# Editing a nanobody against ribosomal protein uL18

The surface this nanobody covered on bacterial uL18, a protein of the large ribosomal subunit, consisted mostly of loops, bordered by a little helix and strand. It mixed greasy side chains with charged ones and glycines.

Target sequence: MNKNQHKSNKRSRRRAQIRRSVVGGPERPRLAVYKSLNHIYAQVIDDLAGKTLLAASTRDKDLGADKTGNVAAAAAVGKRLADKAKAAGVSKVVFDRSGFRYHGRIKALADAARKGGLDF

Starting nanobody: QVQLQESGGGLVQAGGSLRLSCAASGRTDLINYLAWFRQTPGKEREFVAAIKWSDGRTLYADSVKGRLTISRGNAKNTVSLQMNVLKPDDTAVYYCAALAFDGDTGEMYWGQGTQVTVSS

The two are predicted to dock like this:
């Protein structure tokens, strides 16, 4: 309990700080990434207008992933997000890892998005 | 850091017009967008309009489209918000904001706000 609560509280403080200091605009929107036990989510957000421009996640029915909670599924989300961004003319983002550490599924999503052409 | 000061607020009758102004100072070289937001008591700040500093492109919230116009002001590092055909629903504190980038990091700076009150 205390270890898990401390870990959760630390992540919440990191996410709150990043949101206050990581801000995206129309031409360089914010790539916000969040994960749960079995899923990973990515949004491209215009913080100026308060709009989500693009989204992809392991909950997408047509993602084609056999499993949703692994590195391969995270990479698939990253690639899908990059494909959507290219189609929408979004090339440059500011990355917001939402308090999660840059490894595992978060890193896999980010790496795949970069390989797909997103600049961050 | 960027400092912002609004002016031009006041009391106006419905159907009337008002022009707000905002002056930016400090590290104005970092400004990407200058924007207007508004807030009524008990609600979150709402995006109104923005102008990209480098090229003058404008963005508007759907709720104000066609009635409010953001433009560069007459003085250096200023923006104006021309507000026409005002409605009681436009009553709010109007905030000037700057979206500034220092490298990859974006940050929002805020003015203190100017009250606009639209009466019947």
């Amino acid at each position: 309990m205390n270890k898990n609560q401390h870990k959760s509280n630390k992540r919440s403080r990191r996410r709150a700080q990043i949101r206050r200091s990581v801000v995206g605009g129309p031409e360089r929107p914010r790539l916000a990434v969040y994960k749960s036990l079995n899923h990973i989510y990515a949004q491209v957000i215009d913080d100026l207008a308060g709009k989500t421009l693009l989204a992809a996640s392991t909950r997408d029915k047509d993602l084609g992933a056999d499993k949703t909670g692994n590195v391969a599924a995270a990479a698939a989300v990253g690639k899908r997000l990059a494909d959507k961004a290219k189609a929408a003319g979004v090339s440059k983002v500011v990355f917001d890892r939402s308090g999660f550490r840059y490894h595992g599924r978060i890193k896999a999503l980010a790496d795949a998005a970069r390989k797909g052409g997103l600049d961050f | 850091q960027v400092q912002l000061q609004e002016s031009g607020g006041g009391l106006v009758q419905a159907g009337g017009s008002l022009r707000l102004s905002c002056a930016a100072s400090g590290r104005t070289d970092l400004i990407n967008y200058l924007a207007w937001f508004r807030q009524t008591p008990g609600k979150e700040r709402e995006f109104v309009a923005a102008i990209k500093w480098s090229d003058g492109r404008t963005l508007y919230a759907d709720s104000v489209k066609g009635r409010l116009t953001i433009s560069r002001g007459n003085a250096k590092n200023t923006v104006s918000l021309q507000m026409n055909v005002l409605k009681p629903d436009d009553t709010a504190v109007y905030y000037c904001a700057a979206l500034a980038f220092d490298g990859d990091t974006g940050e929002m700076y805020w003015g203190q706000g100017t009250q606009v009150t639209v009466s019947s």

All structures and outcomes here were computed, so a prediction rather than an assay decided each verdict. Residues were numbered sequentially along each chain, not by an antibody scheme.

Each candidate was built on the parent sequence, meaning the best design so far, and compared with it. The starting nanobody, which could not be placed on the target with confidence, was the first parent.

## G106V

Benchmarked against the parent sequence, the G106V candidate ranked lower for predicted binding. The edit put a branched, greasy side chain on a flexible glycine in the binder's CDR3, the third of its binding loops. Neither version had a reliable placement, so contacts could not explain the drop. The edit was discarded.

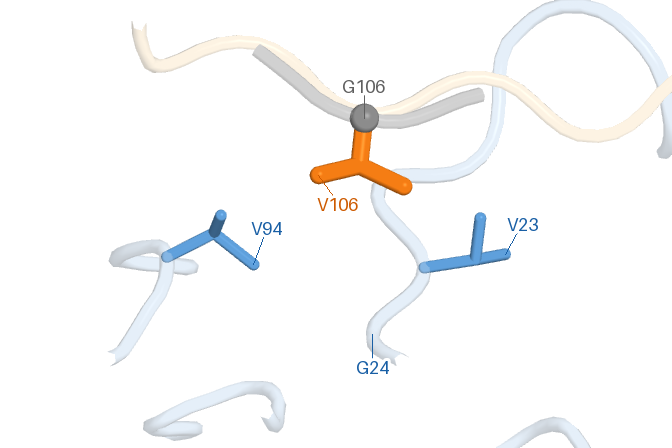
G106V, with the old binder laid onto the new pose, showing the old residue in gray, the new one in orange and target V23, G24 and V94 in blue. Dashes in these pictures mark polar contacts in a single prediction; the discussion ignores those that don't recur across predictions.

## K52R+G103W

As a variant of the parent sequence, K52R+G103W was predicted to be a weaker binder. Arginine kept the positive charge at position 52 in CDR2, while tryptophan added considerable bulk to CDR3. The binding geometry stayed uncertain, and neither edit could be blamed individually. Both were dropped.

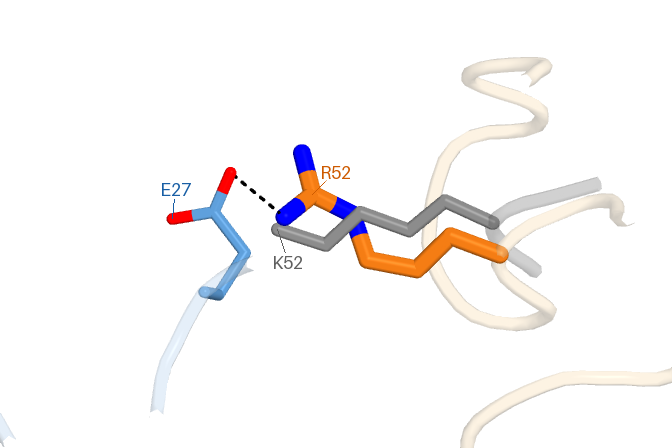
Close-up of K52R with target E27.

## G103E+G106T

G103E+G106T was flagged as probably looser than the parent sequence. Two CDR3 glycines became polar residues, one of them acidic. Replacing glycines can restrict the shapes a loop adopts, but with no dependable pose on either side, the cause remained unknown. The parent was kept.

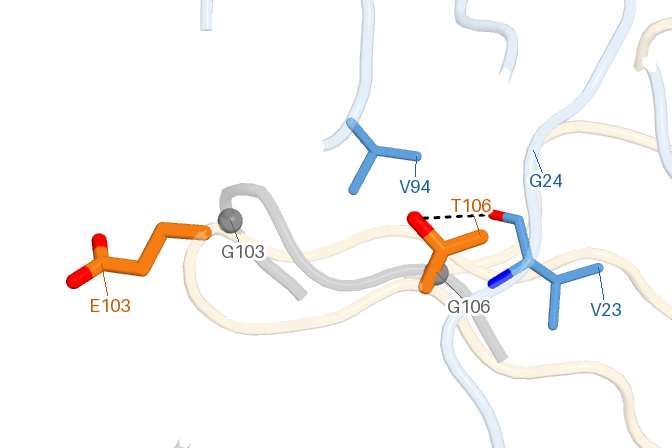
G103E+G106T with target V23, G24 and V94, the old binder laid onto the new pose.

## N32D

For N32D, the computed call was better. This CDR1 edit exchanged an amide for an acid of similar size, and the nanobody now settled into a credible pose. Binder D32 lay close to target E27, a pairing of like charges that would normally repel, so its own contact did not explain the gain.

The pose did reveal how other residues met the target. Binder Y33 rested against target P26 and L48, binder R57 formed a salt bridge with target E27, and binder F101 lay against target R28. N32D was carried forward in the new parent sequence.

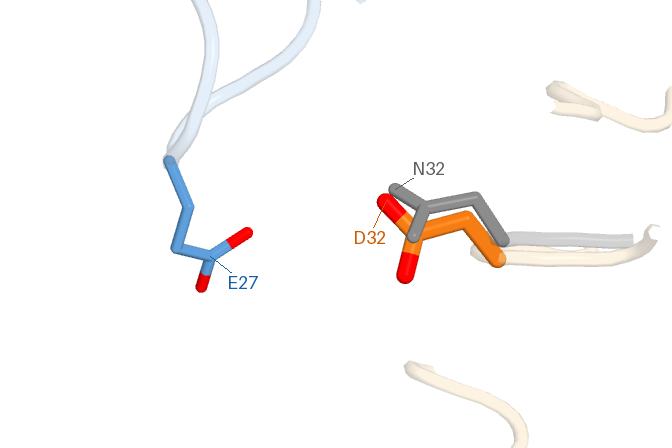
Close-up of N32D with target E27.

## L99F+G103S

With L99F+G103S, predicted binding worsened sharply. In the parent's CDR3, L99 had only grazed target V23, G24 and G25, while the backbone of G103 had hydrogen-bonded to target R28. The candidate could no longer be placed reliably. A rigid ring may have fitted poorly beside the target loop, or serine may have altered the binder's backbone, but the paired edits left this unresolved. Neither was kept.

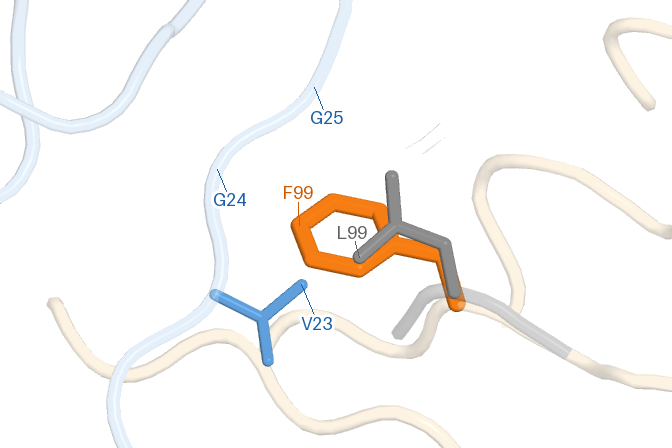
L99F with target V23, G24 and G25, the variant laid onto the earlier design's pose.

## L99I

Incorporating L99I was predicted to reduce affinity. Isoleucine matches leucine in size and greasiness but branches closer to the backbone, and even this change left the pose uncertain. Since binder L99 had touched the target so lightly, its particular shape may have mattered for supporting CDR3. Leucine stayed.

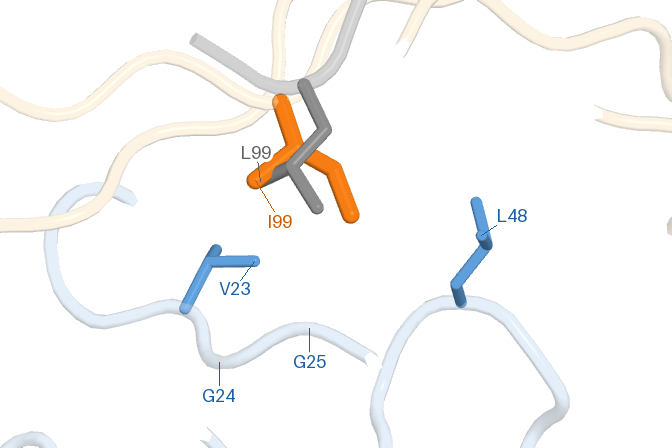
Close-up of L99I with target V23, G24, G25 and L48.

## A50E+R57Y

Set beside the parent sequence, A50E+R57Y ranked lower for predicted binding. In CDR2, the small A50 had nestled against target L48, and R57 had paired with target E27. The edits placed an acid where a greasy contact had been and removed the positive half of a salt bridge. Either could plausibly have caused the accompanying loss of a dependable pose, and both were discarded.

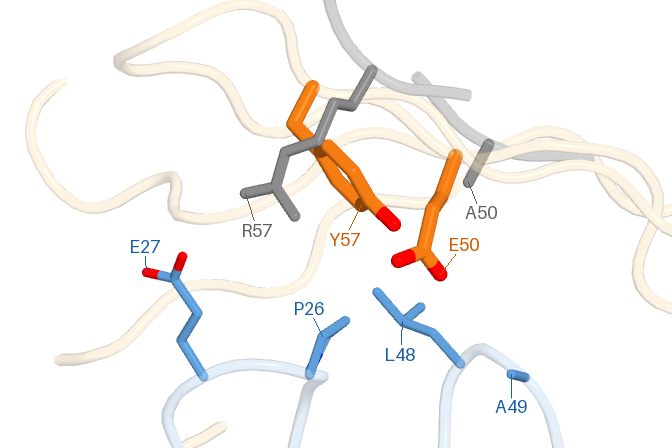
Close-up of A50E+R57Y with target P26, E27, L48 and A49.

## Y33L+F101Q

Y33L+F101Q was predicted to be a much weaker binder than the parent sequence. Binder Y33 in CDR1 had covered target P26 and L48 and hydrogen-bonded to target E27, while F101 in CDR3 had leaned on target R28. With both rings gone, no trustworthy placement remained. Flat aromatic faces suit proline rings and arginine side chains, which suggested a reason without showing which loss mattered more. The parent was unchanged.

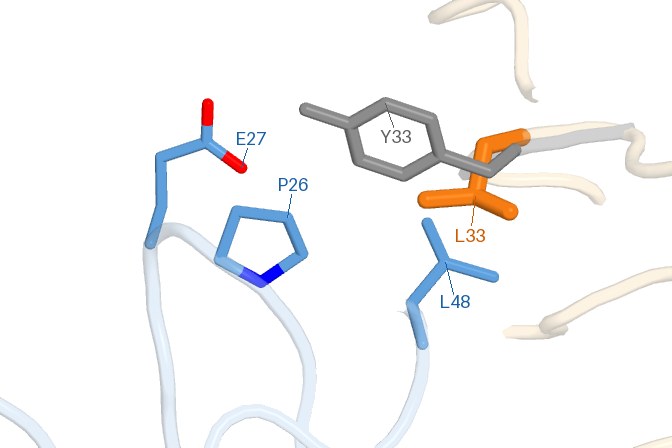
Y33L with target P26, E27 and L48, the variant laid onto the earlier design's pose.

## Y33F+G103K

Y33F+G103K came out as probably tighter than the parent sequence. Phenylalanine at binder position 33 gave up the hydrogen bond to target E27 but pressed against that residue, as well as target P26 and L48. Binder K103 kept the backbone hydrogen bond to target R28 that glycine had made.

Elsewhere, binder K52 gained contact with target E27, and binder F101 reached target V94. The interface appeared to fit more closely, although this candidate alone could not assign the credit. Both edits joined N32D in the parent sequence.

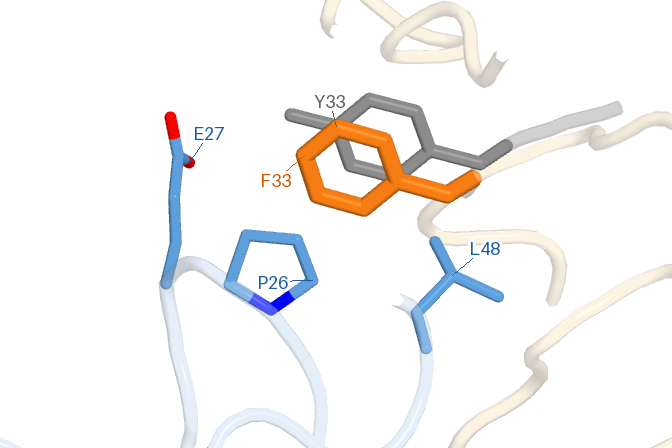
Close-up of Y33F with target P26, E27 and L48.

## F33Y

The predicted verdict on F33Y was worse. Restoring the hydroxyl restored the hydrogen bond to target E27, and the ring still met target P26, E27 and L48. However, binder L59 lost contact with target P26, and binder F101 with target V94. Accommodating the hydroxyl may have shifted the nanobody enough to cost more in packing than the bond returned. This single reversal favored phenylalanine, which was retained.

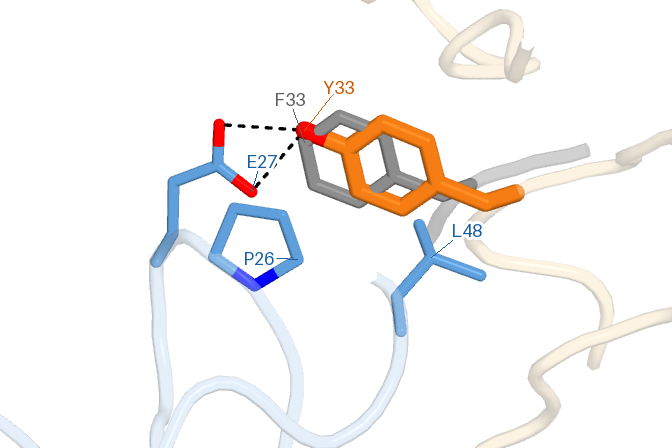
Close-up of F33Y with target P26, E27 and L48.

## F33L+G106Q

For F33L+G106Q, modelled binding deteriorated greatly. Binder F33 had spanned target P26, E27 and L48, whereas G106 had merely brushed target S21 and V23. The candidate lacked a convincing pose. Leucine at position 33 had now appeared in two large predicted losses, consistent with a need for a ring, but each time a second edit could have been responsible. Both edits were dropped.

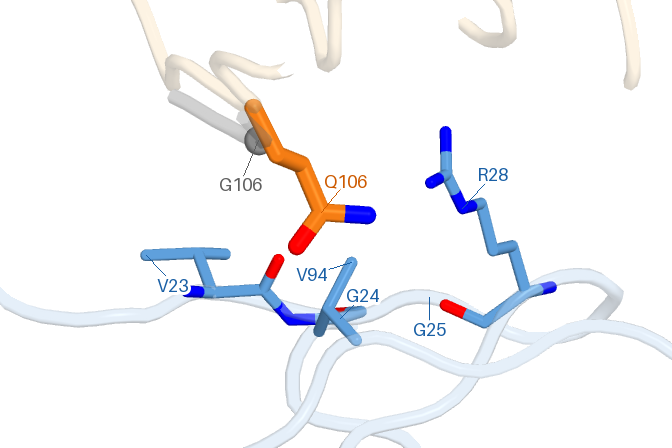
G106Q with target V23, G24, G25, R28 and V94, the variant laid onto the earlier design's pose.

## K103G

Introducing K103G was expected to leave affinity about the same. Both residues hydrogen-bonded to target R28 through the backbone, which needs no particular side chain. The lysine therefore seemed to add little, pointing to Y33F as the source of the earlier joint gain. With no advantage from reverting, the parent sequence kept K103.

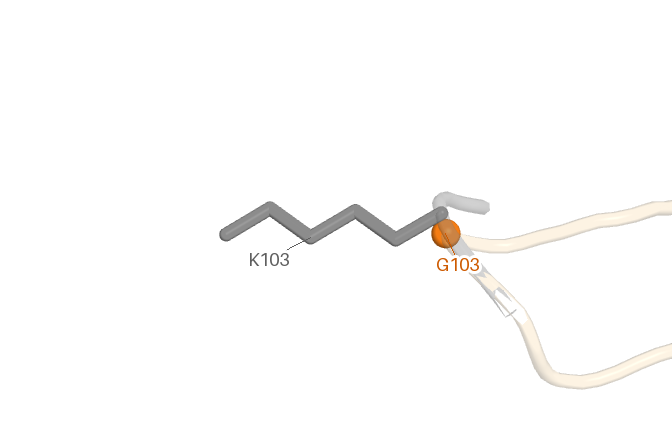
Close-up of K103G, with no target residue near enough to be drawn.

## M108E

Measured against the parent sequence in prediction, M108E ranked far lower for binding. The methionine in CDR3 had lain against target V23 and L48, both hydrophobic, and with glutamate the pose became unreliable. The likely reason was the cost of taking a charge out of water and setting it against side chains that could not pair with it. Methionine was kept.

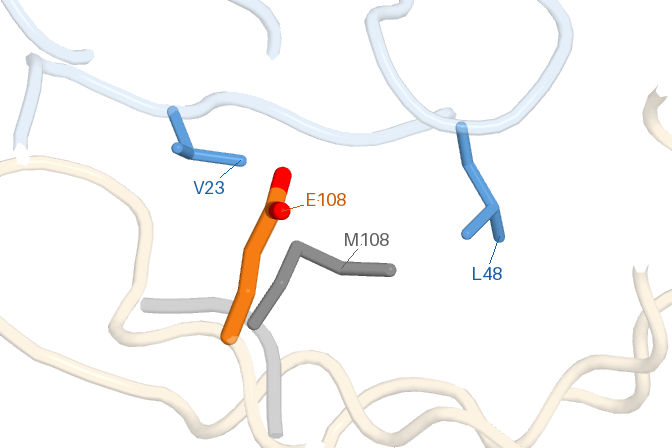
M108E with target V23 and L48, the variant laid onto the earlier design's pose.

## R57D

The R57D candidate was computed to be a far weaker binder than the parent sequence. Arginine in CDR2 had formed a salt bridge with target E27, but the shorter, negative aspartate made no consistent target contact. Binder F33 also lost its contact with target E27, and binder D32 no longer lay near it. Together with the A50E+R57Y result, this suggested that the positive charge helped hold the target loop against the nanobody. R57 stayed.

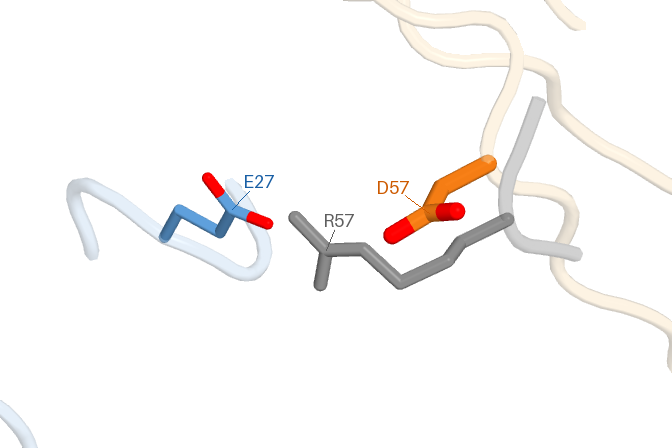
Close-up of R57D with target E27.

## F101M

F101M was flagged as probably much looser than the parent sequence. The CDR3 phenylalanine had bridged target R28 and V94, and methionine left the nanobody without a secure placement. Because methionine is also hydrophobic, greasiness alone seemed insufficient. A flat, rigid ring was the likelier requirement, in keeping with the earlier candidate containing F101Q. The edit was discarded.

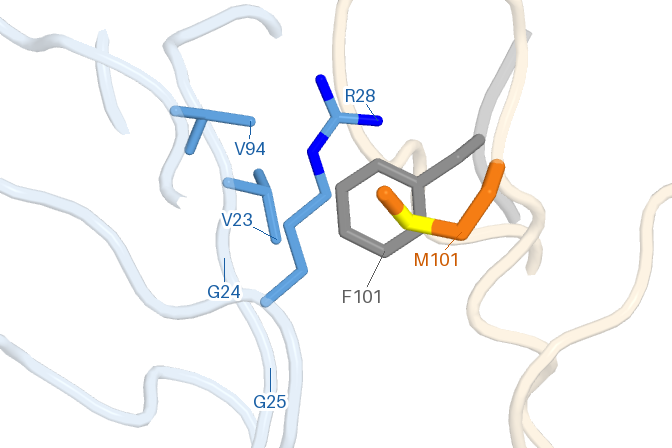
F101M with target V23, G24, G25, R28 and V94, the variant laid onto the earlier design's pose.

## F101W

For F101W, the prediction came back better. Tryptophan kept the contacts with target R28 and V94 while offering a broader aromatic face, and binder D104 newly rested against target R28. In exchange, the backbone hydrogen bond from binder K103 to target R28 disappeared, as did the contact between binder M108 and target V23. The larger ring may have allowed a fit around the arginine that outweighed those losses. F101W was carried forward.

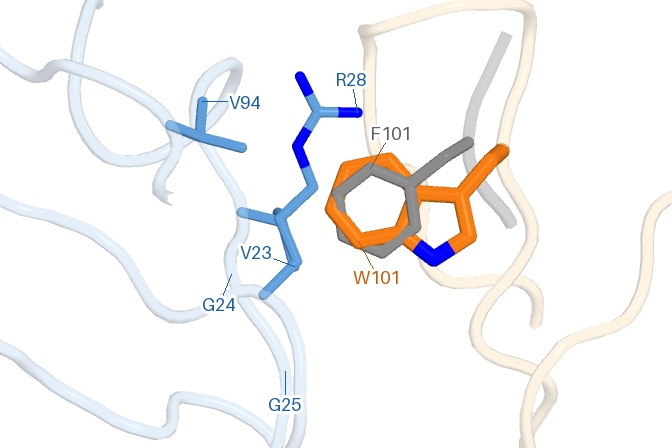
Close-up of F101W with target V23, G24, G25, R28 and V94.

## What the predictions favored

The best design overall carried N32D+Y33F+F101W+G103K. It ranked far above the starting nanobody for predicted binding, with moderate confidence in its interface.

Final nanobody: QVQLQESGGGLVQAGGSLRLSCAASGRTDLIDFLAWFRQTPGKEREFVAAIKWSDGRTLYADSVKGRLTISRGNAKNTVSLQMNVLKPDDTAVYYCAALAWDKDTGEMYWGQGTQVTVSS

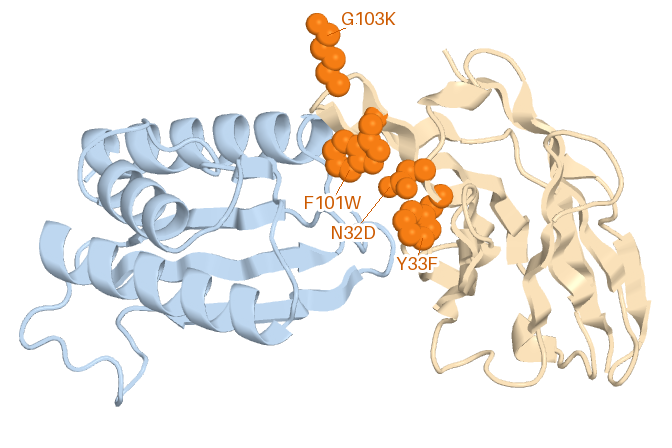
The whole final complex, with the target in pale blue, the binder in pale orange and the side chains that differ from the start as orange spheres.

The predictions favored aromatic rings at two binder positions. At 33, phenylalanine covered target P26, E27 and L48 and outranked tyrosine despite making no hydrogen bond. At 101, tryptophan outranked phenylalanine against target R28 and V94.

Hydrophobic side chains suited target L48, which was surrounded by binder F33, A50 and M108 and the framework residues F37 and F47. Binder F47 also met target A49, and binder L59 met target P26.

Opposite charges completed the modelled interface: binder K52 and R57 formed salt bridges with target E27, and binder D104 formed one with target R28. Aspartate was preferred to asparagine at binder position 32 for reasons the contacts did not reveal, while lysine and glycine served about equally at 103.

The predictions argued against an acid at binder position 57 or 108 and against removing the ring at 101 or, less certainly, at 33. They also favored leaving binder L99 and G106 alone, since every candidate that altered either ranked lower, though several carried a second edit.